A binder for this site on holo-[acyl-carrier-protein] synthase, from an unclassified Elusimicrobiota organism, faces a mixed chemical problem. Exposed aromatic and aliphatic side chains lie among lysines and arginines, and covering the former risks cutting the latter off from water. All structures and binding effects described here are inferred by computation, not measured.

The target sequence is: MIQTGIDIIEVKRIKRIIQTNKKFLEKVYTSTEVSYCNSKKNKWQHFAVRFAAKEAVWKALGKKDIWHRDIMVKNAEDGKPEVILSKKYKKLQNKISLSLSHTDDYAVAVAVYNK

The starting design, a helical minibinder of 90 residues, is: SKEVERLKKDFIEAKWNARNNQEAAQVILDLLRALYFIESGPTESEKPIREKFREQLEEALAELEEAVAKRPRESTRQLIALAKKLLKAL

Here is the predicted structure of the unmutated complex.
């Protein structure tokens, strides 16, 4: 059974929120994600699209109690985004496919969960 | 604390009920940030940041109120109620 999730987020809203207080970063993103995003010239788009991905995956899984830090986005060597879930949900991560896109202004993520 | 745990429960429920509410989608960020700040037990040195978060949360609340005026939705009303609880707790 296929379940889907989609989310779109304003890049400028992510930028404003992160720039105001660094504690938000630590609660939402893993250190791996922070390092990856900070290495990019257009880092705010990468933070934004990862937030959208966490939202999309959360919608696709249909589990109310998953928090953002429980859902990590990691890029494979070929650049493909992959989902890494925390220990409690680890067995589900290989059932989720993720696709990401962004412009200067918006980031969008689609998650497909093959339940 | 009991208050923080209630706010977290309210956040989970309101966010779930609003999962298909595109008019309110961007506001989730502002609510989440306020929730995490309250959870952290902010210190006296963080008072300027608290006031900035209050201002931004008030702007987010105004966005929600505009959205519900344009299109009445129960999920938007639940987010408004949550935003007000977060403002009170800041």
């Amino acid at each position: 059974m296929i379940q889907t999730g989609i989310d779109i987020i304003e890049v400028k809203r992510i930028k404003r929120i992160i720039q105001t207080n660094k504690k938000f970063l630590e609660k939402v993103y893993t250190s791996t994600e922070v390092s990856y995003c900070n290495s990019k010239k257009n880092k705010w788009q990468h933070f934004a699209v990862r937030f959208a991905a966490k939202e999309a995956v959360w919608k696709a899984l249909g589990k109310k109690d998953i928090w953002h830090r429980d859902i990590m986005v990691k890029n494979a060597e070929d650049g493909k985004p992959e989902v890494i879930l925390s220990k409690k949900y680890k067995k589900l991560q290989n059932k989720i496919s993720l696709s990401l896109s962004h412009t200067d202004d918006y980031a969008v993520a689609v998650a497909v969960y093959n339940k | 604390s009991k208050e923080v745990e209630r706010l977290k429960k309210d956040f989970i429920e309101a966010k779930w009920n609003a999962r298909n509410n595109q008019e309110a989608a961007q506001v989730i960020l502002d609510l989440l940030r306020a929730l995490y700040f309250i959870e952290s037990g902010p210190t006296e040195s963080e008072k300027p940041i608290r006031e900035k978060f209050r201002e931004q949360l008030e702007e987010a609340l105004a966005e929600l109120e505009e959205a519900v005026a344009k299109r009445p939705r129960e999920s938007t009303r639940q987010l408004i109620a949550l935003a007000k609880k977060l403002l009170k707790a800041l």

Each candidate is made from, and compared with, the best design so far, called the template.

Phe53, in binder helix 3, rests against target Asn21. Is the Phe53Ile candidate predicted to be a stronger binder than the template, or a weaker one? A far weaker one. It has no reliable bound model, so any reason is tentative: in this background, the smaller side chain may leave the interface or the helical bundle poorly filled.

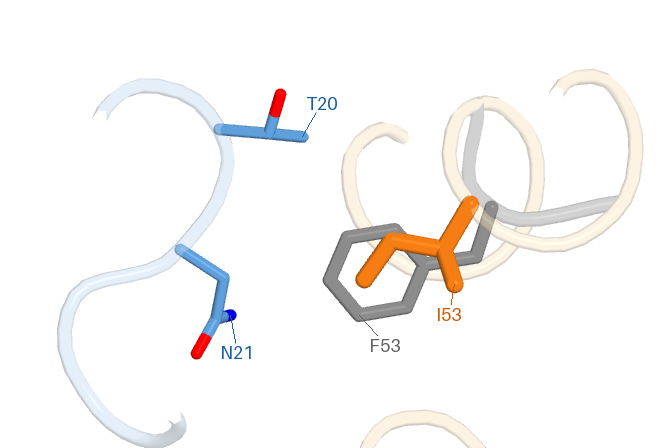
Phe53Ile overlaid on the template's pose near target Thr20 and Asn21, with the old side chain gray, the new one orange and target residues blue. Dashes in these pictures mark polar contacts in a single prediction; the discussion ignores those that don't recur across predictions.

Gln26, in binder helix 2, hydrogen-bonds to the target backbone at Ile8 and Glu10 and touches Ile9 and Arg13. Glu63, in binder helix 3, forms a salt bridge with that arginine. Is Gln26Asn with Glu63Trp an upgrade for predicted binding? No, it is a large downgrade. The new contacts are uncertain. Shorter reach at 26 or lost charge at 63 could be responsible.

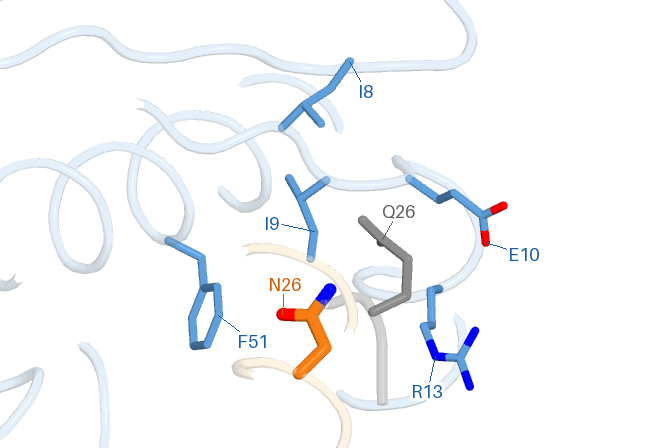
Gln26Asn overlaid on the template's pose near target Ile8, Ile9, Glu10 and Arg13.

In binder helix 2, Leu29 sits among target Arg13, Ile14, Ile17, Phe24 and Phe51, while Tyr36 lies against target Lys27, Val28 and Trp67. Might Leu29Tyr with Tyr36Gln be expected to bind more poorly? Yes, much poorer binding is expected, and no dependable placement emerges. Crowding at 29 and loss of the ring at 36 are both plausible causes.

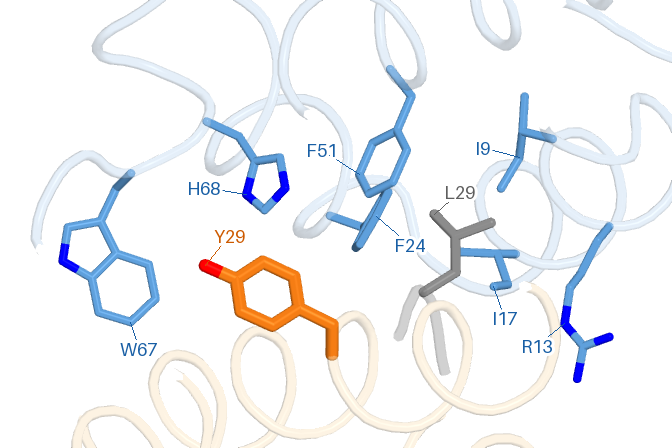
Leu29Tyr overlaid on the template's pose near target Arg13, Ile17, Phe24 and Phe51.

Is Tyr36Met alone, replacing the binder ring beside target Lys27, Val28 and Trp67, likely to strengthen binding? No, it is predicted to weaken it greatly. Methionine's contacts cannot be assigned, but the result suggests that a flexible hydrophobic chain is no substitute for tyrosine's broad, rigid face.

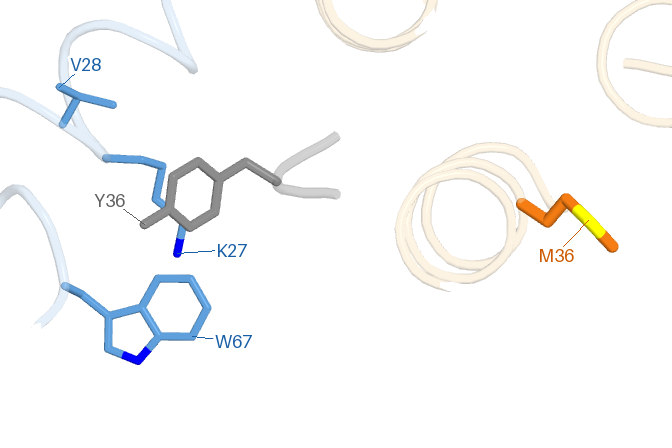
Tyr36Met overlaid on the template's pose near target Lys27, Val28 and Trp67.

Binder Phe37 in helix 2 and Ile49 in helix 3 make no lasting contact with the target. Which better describes the modelled candidate with Phe37Met and Ile49Val, stronger or weaker? Much weaker, with no settled binding geometry. Target contacts do not explain this, although the binder's internal packing may suffer.

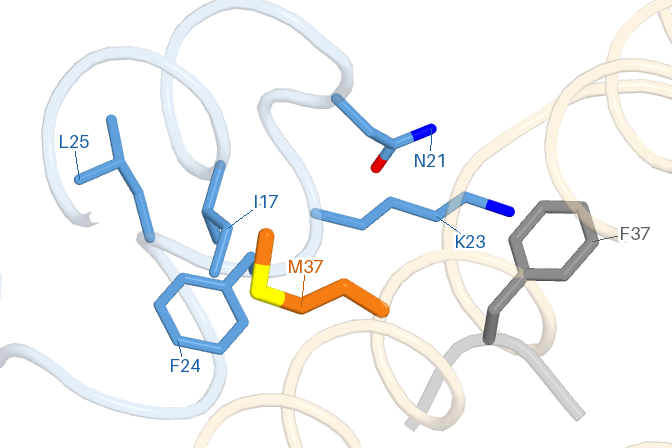
Phe37Met overlaid on the template's pose near target Asn21, Lys23 and Phe24.

Lys15, in binder helix 1, pairs with target Glu55 and leans on Trp58, while binder loop residue Arg19 makes a backbone hydrogen bond to target Lys59. Is Lys15Ser with Arg19Asp an upgrade? No, it is a steep predicted downgrade, leaving the complex poorly defined. Serine cannot keep the salt bridge, and aspartate might repel target Glu55, but their effects are not separated.

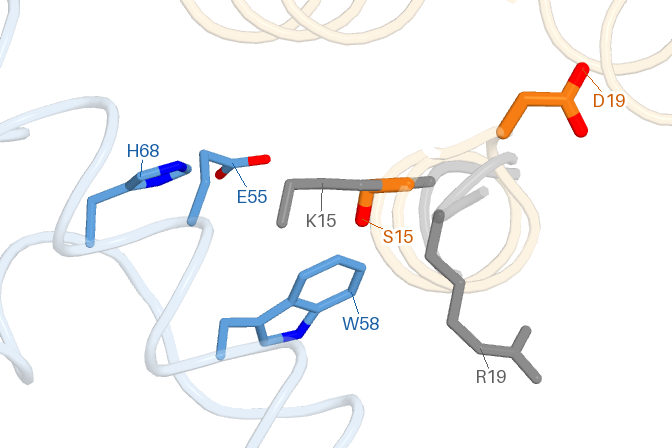
Lys15Ser and Arg19Asp overlaid on the template's pose near target Glu55, Trp58 and His68.

Arg33, in binder helix 2, lies across target Ile17 and Phe24. Might the Arg33Ser candidate be expected to bind more poorly? No, it should bind better, and it becomes the template. Ser33 hydrogen-bonds to target Asn21 through both side chain and backbone, although binder Leu29 loses touch with target Phe24. A small polar group probably fits here more easily than a long cation near an already basic surface.

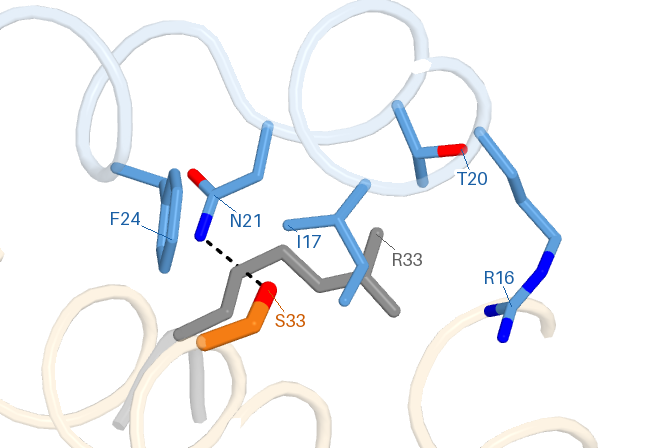
Arg33Ser with target Ile17, Thr20, Asn21 and Phe24.

With binder Ser33 now bonded to target Asn21, is Ser33Ile likely to strengthen binding? No, weaker binding is predicted, so serine stays. Ile33 touches target Ile17 and Phe24, as arginine does, and gives up the Asn21 bonds. Binder Leu29 trades target Ile14 for Phe24, and binder Gln26 loses its bonds to target Ile8 and Glu10. Extra hydrophobic contact apparently fails to repay these losses.

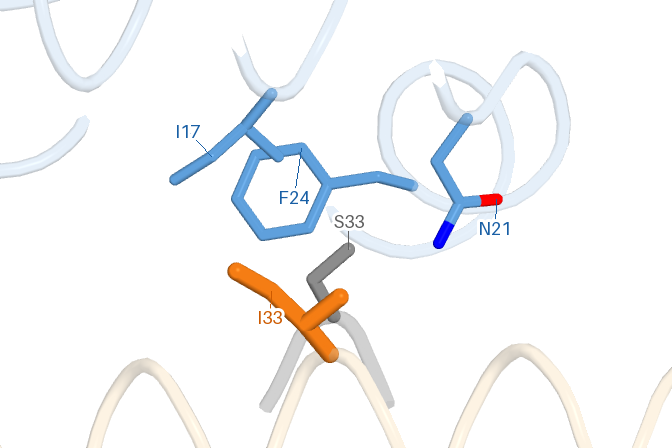
Ser33Ile with target Ile17, Asn21 and Phe24.

Trp16, in binder helix 1, covers target Trp58, Gly62 and Lys63. Does Trp16Leu give a stronger predicted binder or a weaker one? A far weaker one, which cannot be placed with confidence. Leucine probably lacks the area to span the target's tryptophan and the adjoining loop.

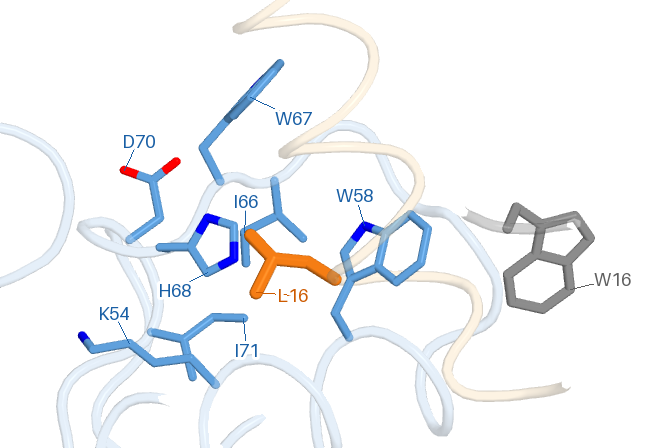
Trp16Leu overlaid on the template's pose near target Trp58, Ile66 and Trp67.

Also in binder helix 1, Phe11 touches target Trp67, and Ile12 touches target Trp58 and Trp67. Is Phe11Trp with Ile12Arg an upgrade? No, it is computed to be a severe downgrade, with no trustworthy contacts to inspect. Extra bulk at 11, charge at 12, or both may spoil the fit around the tryptophans.

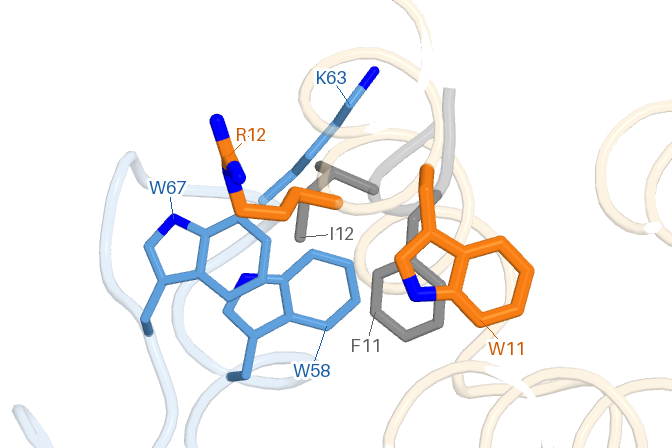
Phe11Trp and Ile12Arg overlaid on the template's pose near target Trp58, Lys63 and Trp67.

In binder helix 2, Leu29 now contacts target Ile9, Arg13, Ile14, Ile17 and Phe51, and Glu39 forms a salt bridge with target Lys27. Might Leu29Pro with Glu39Asp be expected to bind more poorly? No, better binding is expected, and both edits enter the template. Pro29 keeps those neighbors except Ile17, while Asp39 only grazes Lys27. Binder Gln26 loses its bonds to target Ile8 and Glu10, but binder Gln22 picks up the Ile8 backbone and binder Gln56 meets target Arg16. Proline usually strains a helix, yet here it may let the helix settle differently against the target.

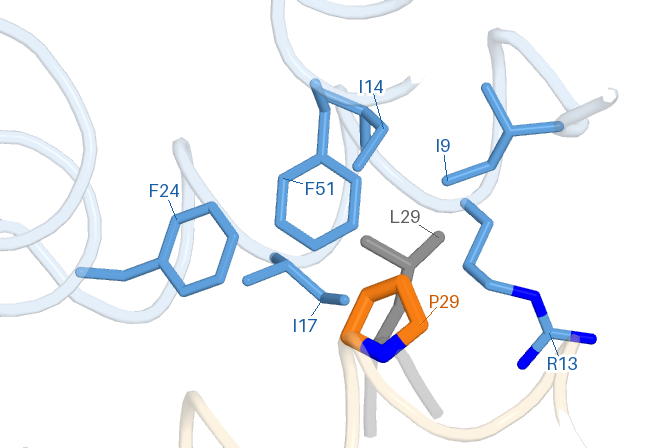
Leu29Pro with target Ile9, Arg13, Ile14 and Phe51.

Binder Asp39 scarcely reaches target Lys27. Is the reversal, Asp39Glu, likely to strengthen binding? No, it is predicted to be neutral, and the template keeps aspartate. The salt bridge returns, but competition from water may leave it worth little. This points to Pro29 as the source of the preceding gain.

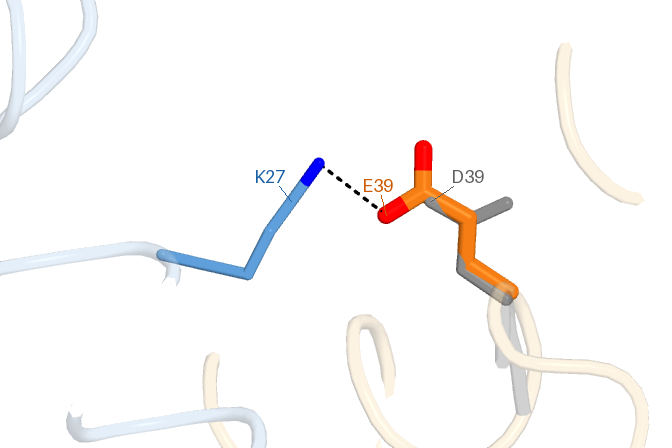
Asp39Glu with target Lys27.

In the present template, binder Phe53 rests on target Thr20 and Asn21. Which better describes Phe53Ile in this setting, a stronger binder or a weaker one? A stronger one, by prediction, and it becomes the template. Ile53 touches only Asn21, so the contacts do not explain the gain. Since the same edit fares very badly in the starting design, the intervening changes at 29, 33 and 39 presumably alter, singly or together, what fits at 53.

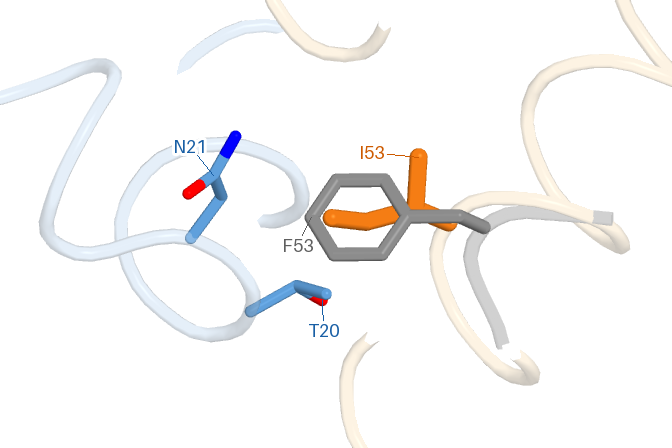
Phe53Ile with target Thr20 and Asn21.

Binder Lys15 engages target Glu55 and Trp58, and Asp30 in binder helix 2 pairs with target Arg13. Is Lys15Arg with Asp30Glu an upgrade for modelled binding? No, it is a sideways move and is not kept. Arg15 retains lysine's partners and adds hydrogen bonds to target His68 and the Ile66 backbone. Glu30 bridges target Arg13 and Arg16 and touches Ile17, while binder Glu59 also pairs with Arg16. The cost of ordering and desolvating longer side chains may cancel these additions.

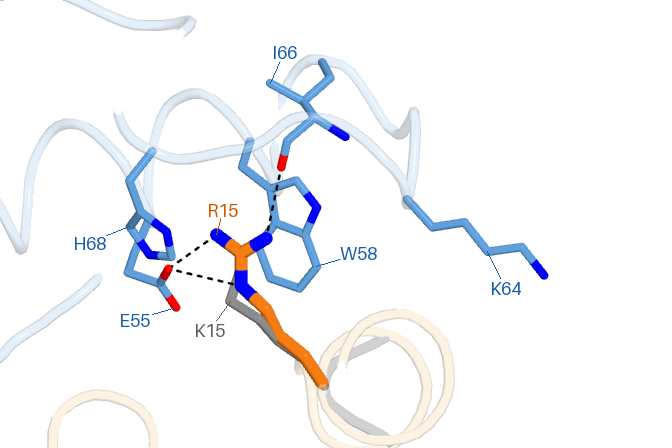
Lys15Arg with target Glu55, Trp58, Ile66 and His68.

Gln56, in binder helix 3, lies against target Arg16 and Thr20, hydrogen-bonding to the former's backbone and to the latter. Might Gln56Glu be expected to bind more poorly? No, binding should be similar, and the template stands. Glu56 exchanges the backbone bond for a salt bridge with Arg16 and keeps Thr20, while binder Tyr36 slips off target Trp67. The trade appears roughly even.

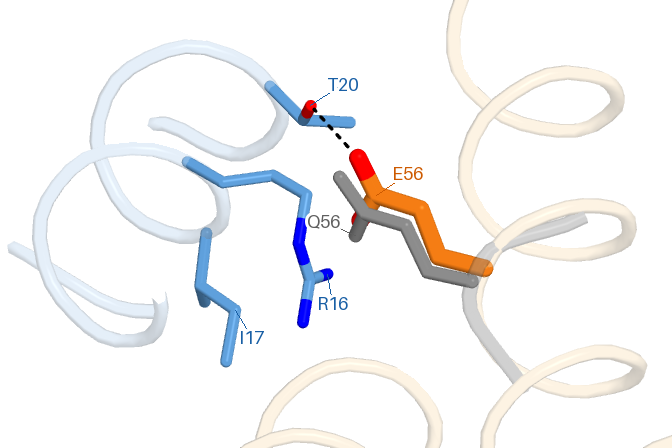
Gln56Glu with target Arg16, Ile17 and Thr20.

Is Lys15Arg alone, at the binder's contact with target Glu55 and Trp58, likely to strengthen binding? No, the prediction is neutral, and lysine stays. The extra bonds to target Ile66 and His68 appear again, suggesting that the charge and packing shared by both side chains already do the useful work.

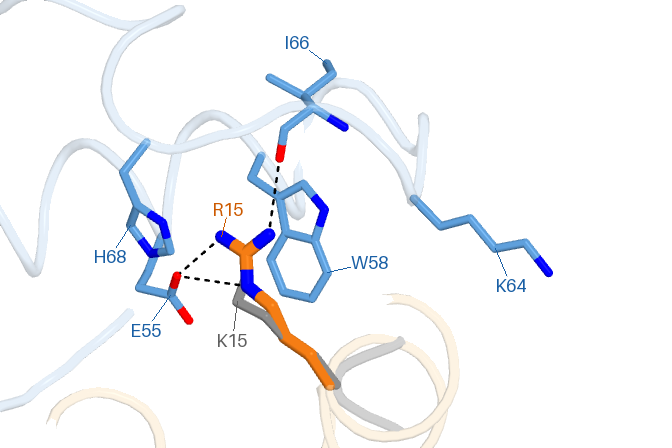
Lys15Arg with target Glu55, Trp58, Lys64, Ile66 and His68.

Lys8, in binder helix 1, leans on target Trp67, and binder Glu63 pairs with target Arg13. Is the candidate with Lys8Arg and Glu63Asp stronger or weaker? Neither: it is predicted to bind equivalently and is set aside. Arg8 only brushes Trp67, while Asp63 preserves the salt bridge. The contact at 8 may be minor, and either acid seems adequate at 63.

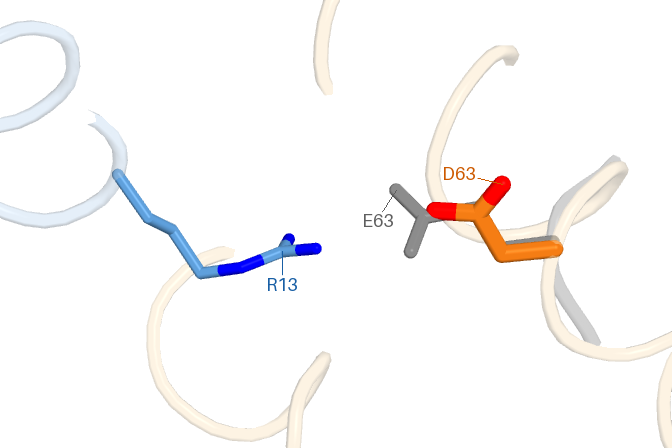
Glu63Asp with target Arg13.

Binder Lys15 still meets target Glu55 and Trp58, while binder Gln26 now makes only a backbone hydrogen bond to target Arg13. Is Lys15Arg with Gln26Thr an upgrade? No, predicted binding is about level, and the template is unchanged. Arg15 again adds target Ile66 and His68, Thr26 keeps the backbone bond, and binder Arg19 gains one to target Lys59. A main-chain interaction plausibly depends little on the side chain at 26.

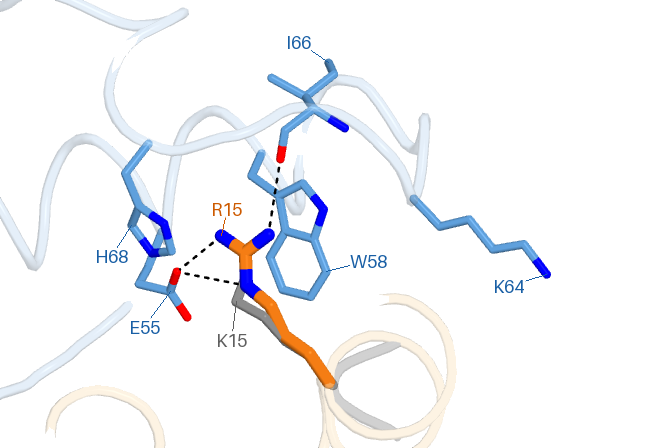
Lys15Arg beside target Glu55, Trp58, Ile66 and His68.

The best design overall carries Leu29Pro, Arg33Ser, Glu39Asp and Phe53Ile. It has a confidently modelled interface and is predicted to bind far better than the start.

Its sequence is: SKEVERLKKDFIEAKWNARNNQEAAQVIPDLLSALYFIDSGPTESEKPIREKIREQLEEALAELEEAVAKRPRESTRQLIALAKKLLKAL

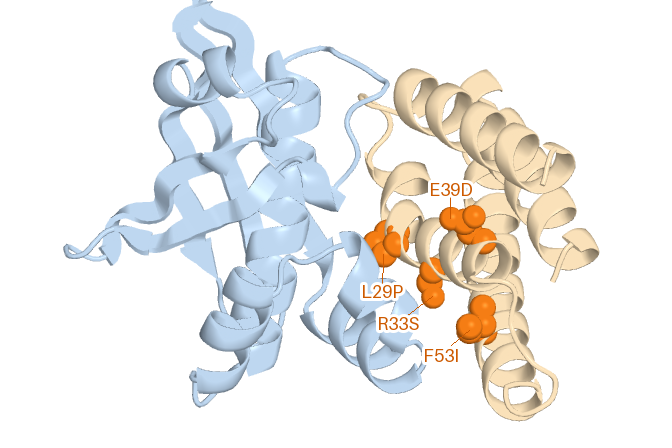
The whole final complex, with the target pale blue, the binder pale orange and side chains that differ from the start as orange spheres.

The predictions favor broad hydrophobic cover for target Trp58 and Trp67, supplied by binder Phe11, Ile12, Trp16, Leu35 and Tyr36. Single edits support the large rings at 16 and 36 most directly. Binder Pro29 and Leu32 cover the patch around target Phe24 and Phe51. Near target Asn21, the preference is for a small hydrogen-bonding serine at binder position 33 and, with the other retained edits present, isoleucine at 53.

Around these contacts, the favored designs offer lysine or arginine at 15 to target Glu55, and either acid at 30 and 63 to target Arg13. Additional salt bridges from binder positions 30, 39 or 56 bring no clear predicted gain. The predictions argue against replacing the rings at 16 or 36 with slimmer chains and against bulk at 33. Paired edits also warn, less specifically, against disturbing the hydrophobic residues at 11 and 12, stripping the positive charges at 15 and 19, or trimming Phe37 and Ile49, even though those two make no steady contact with the target.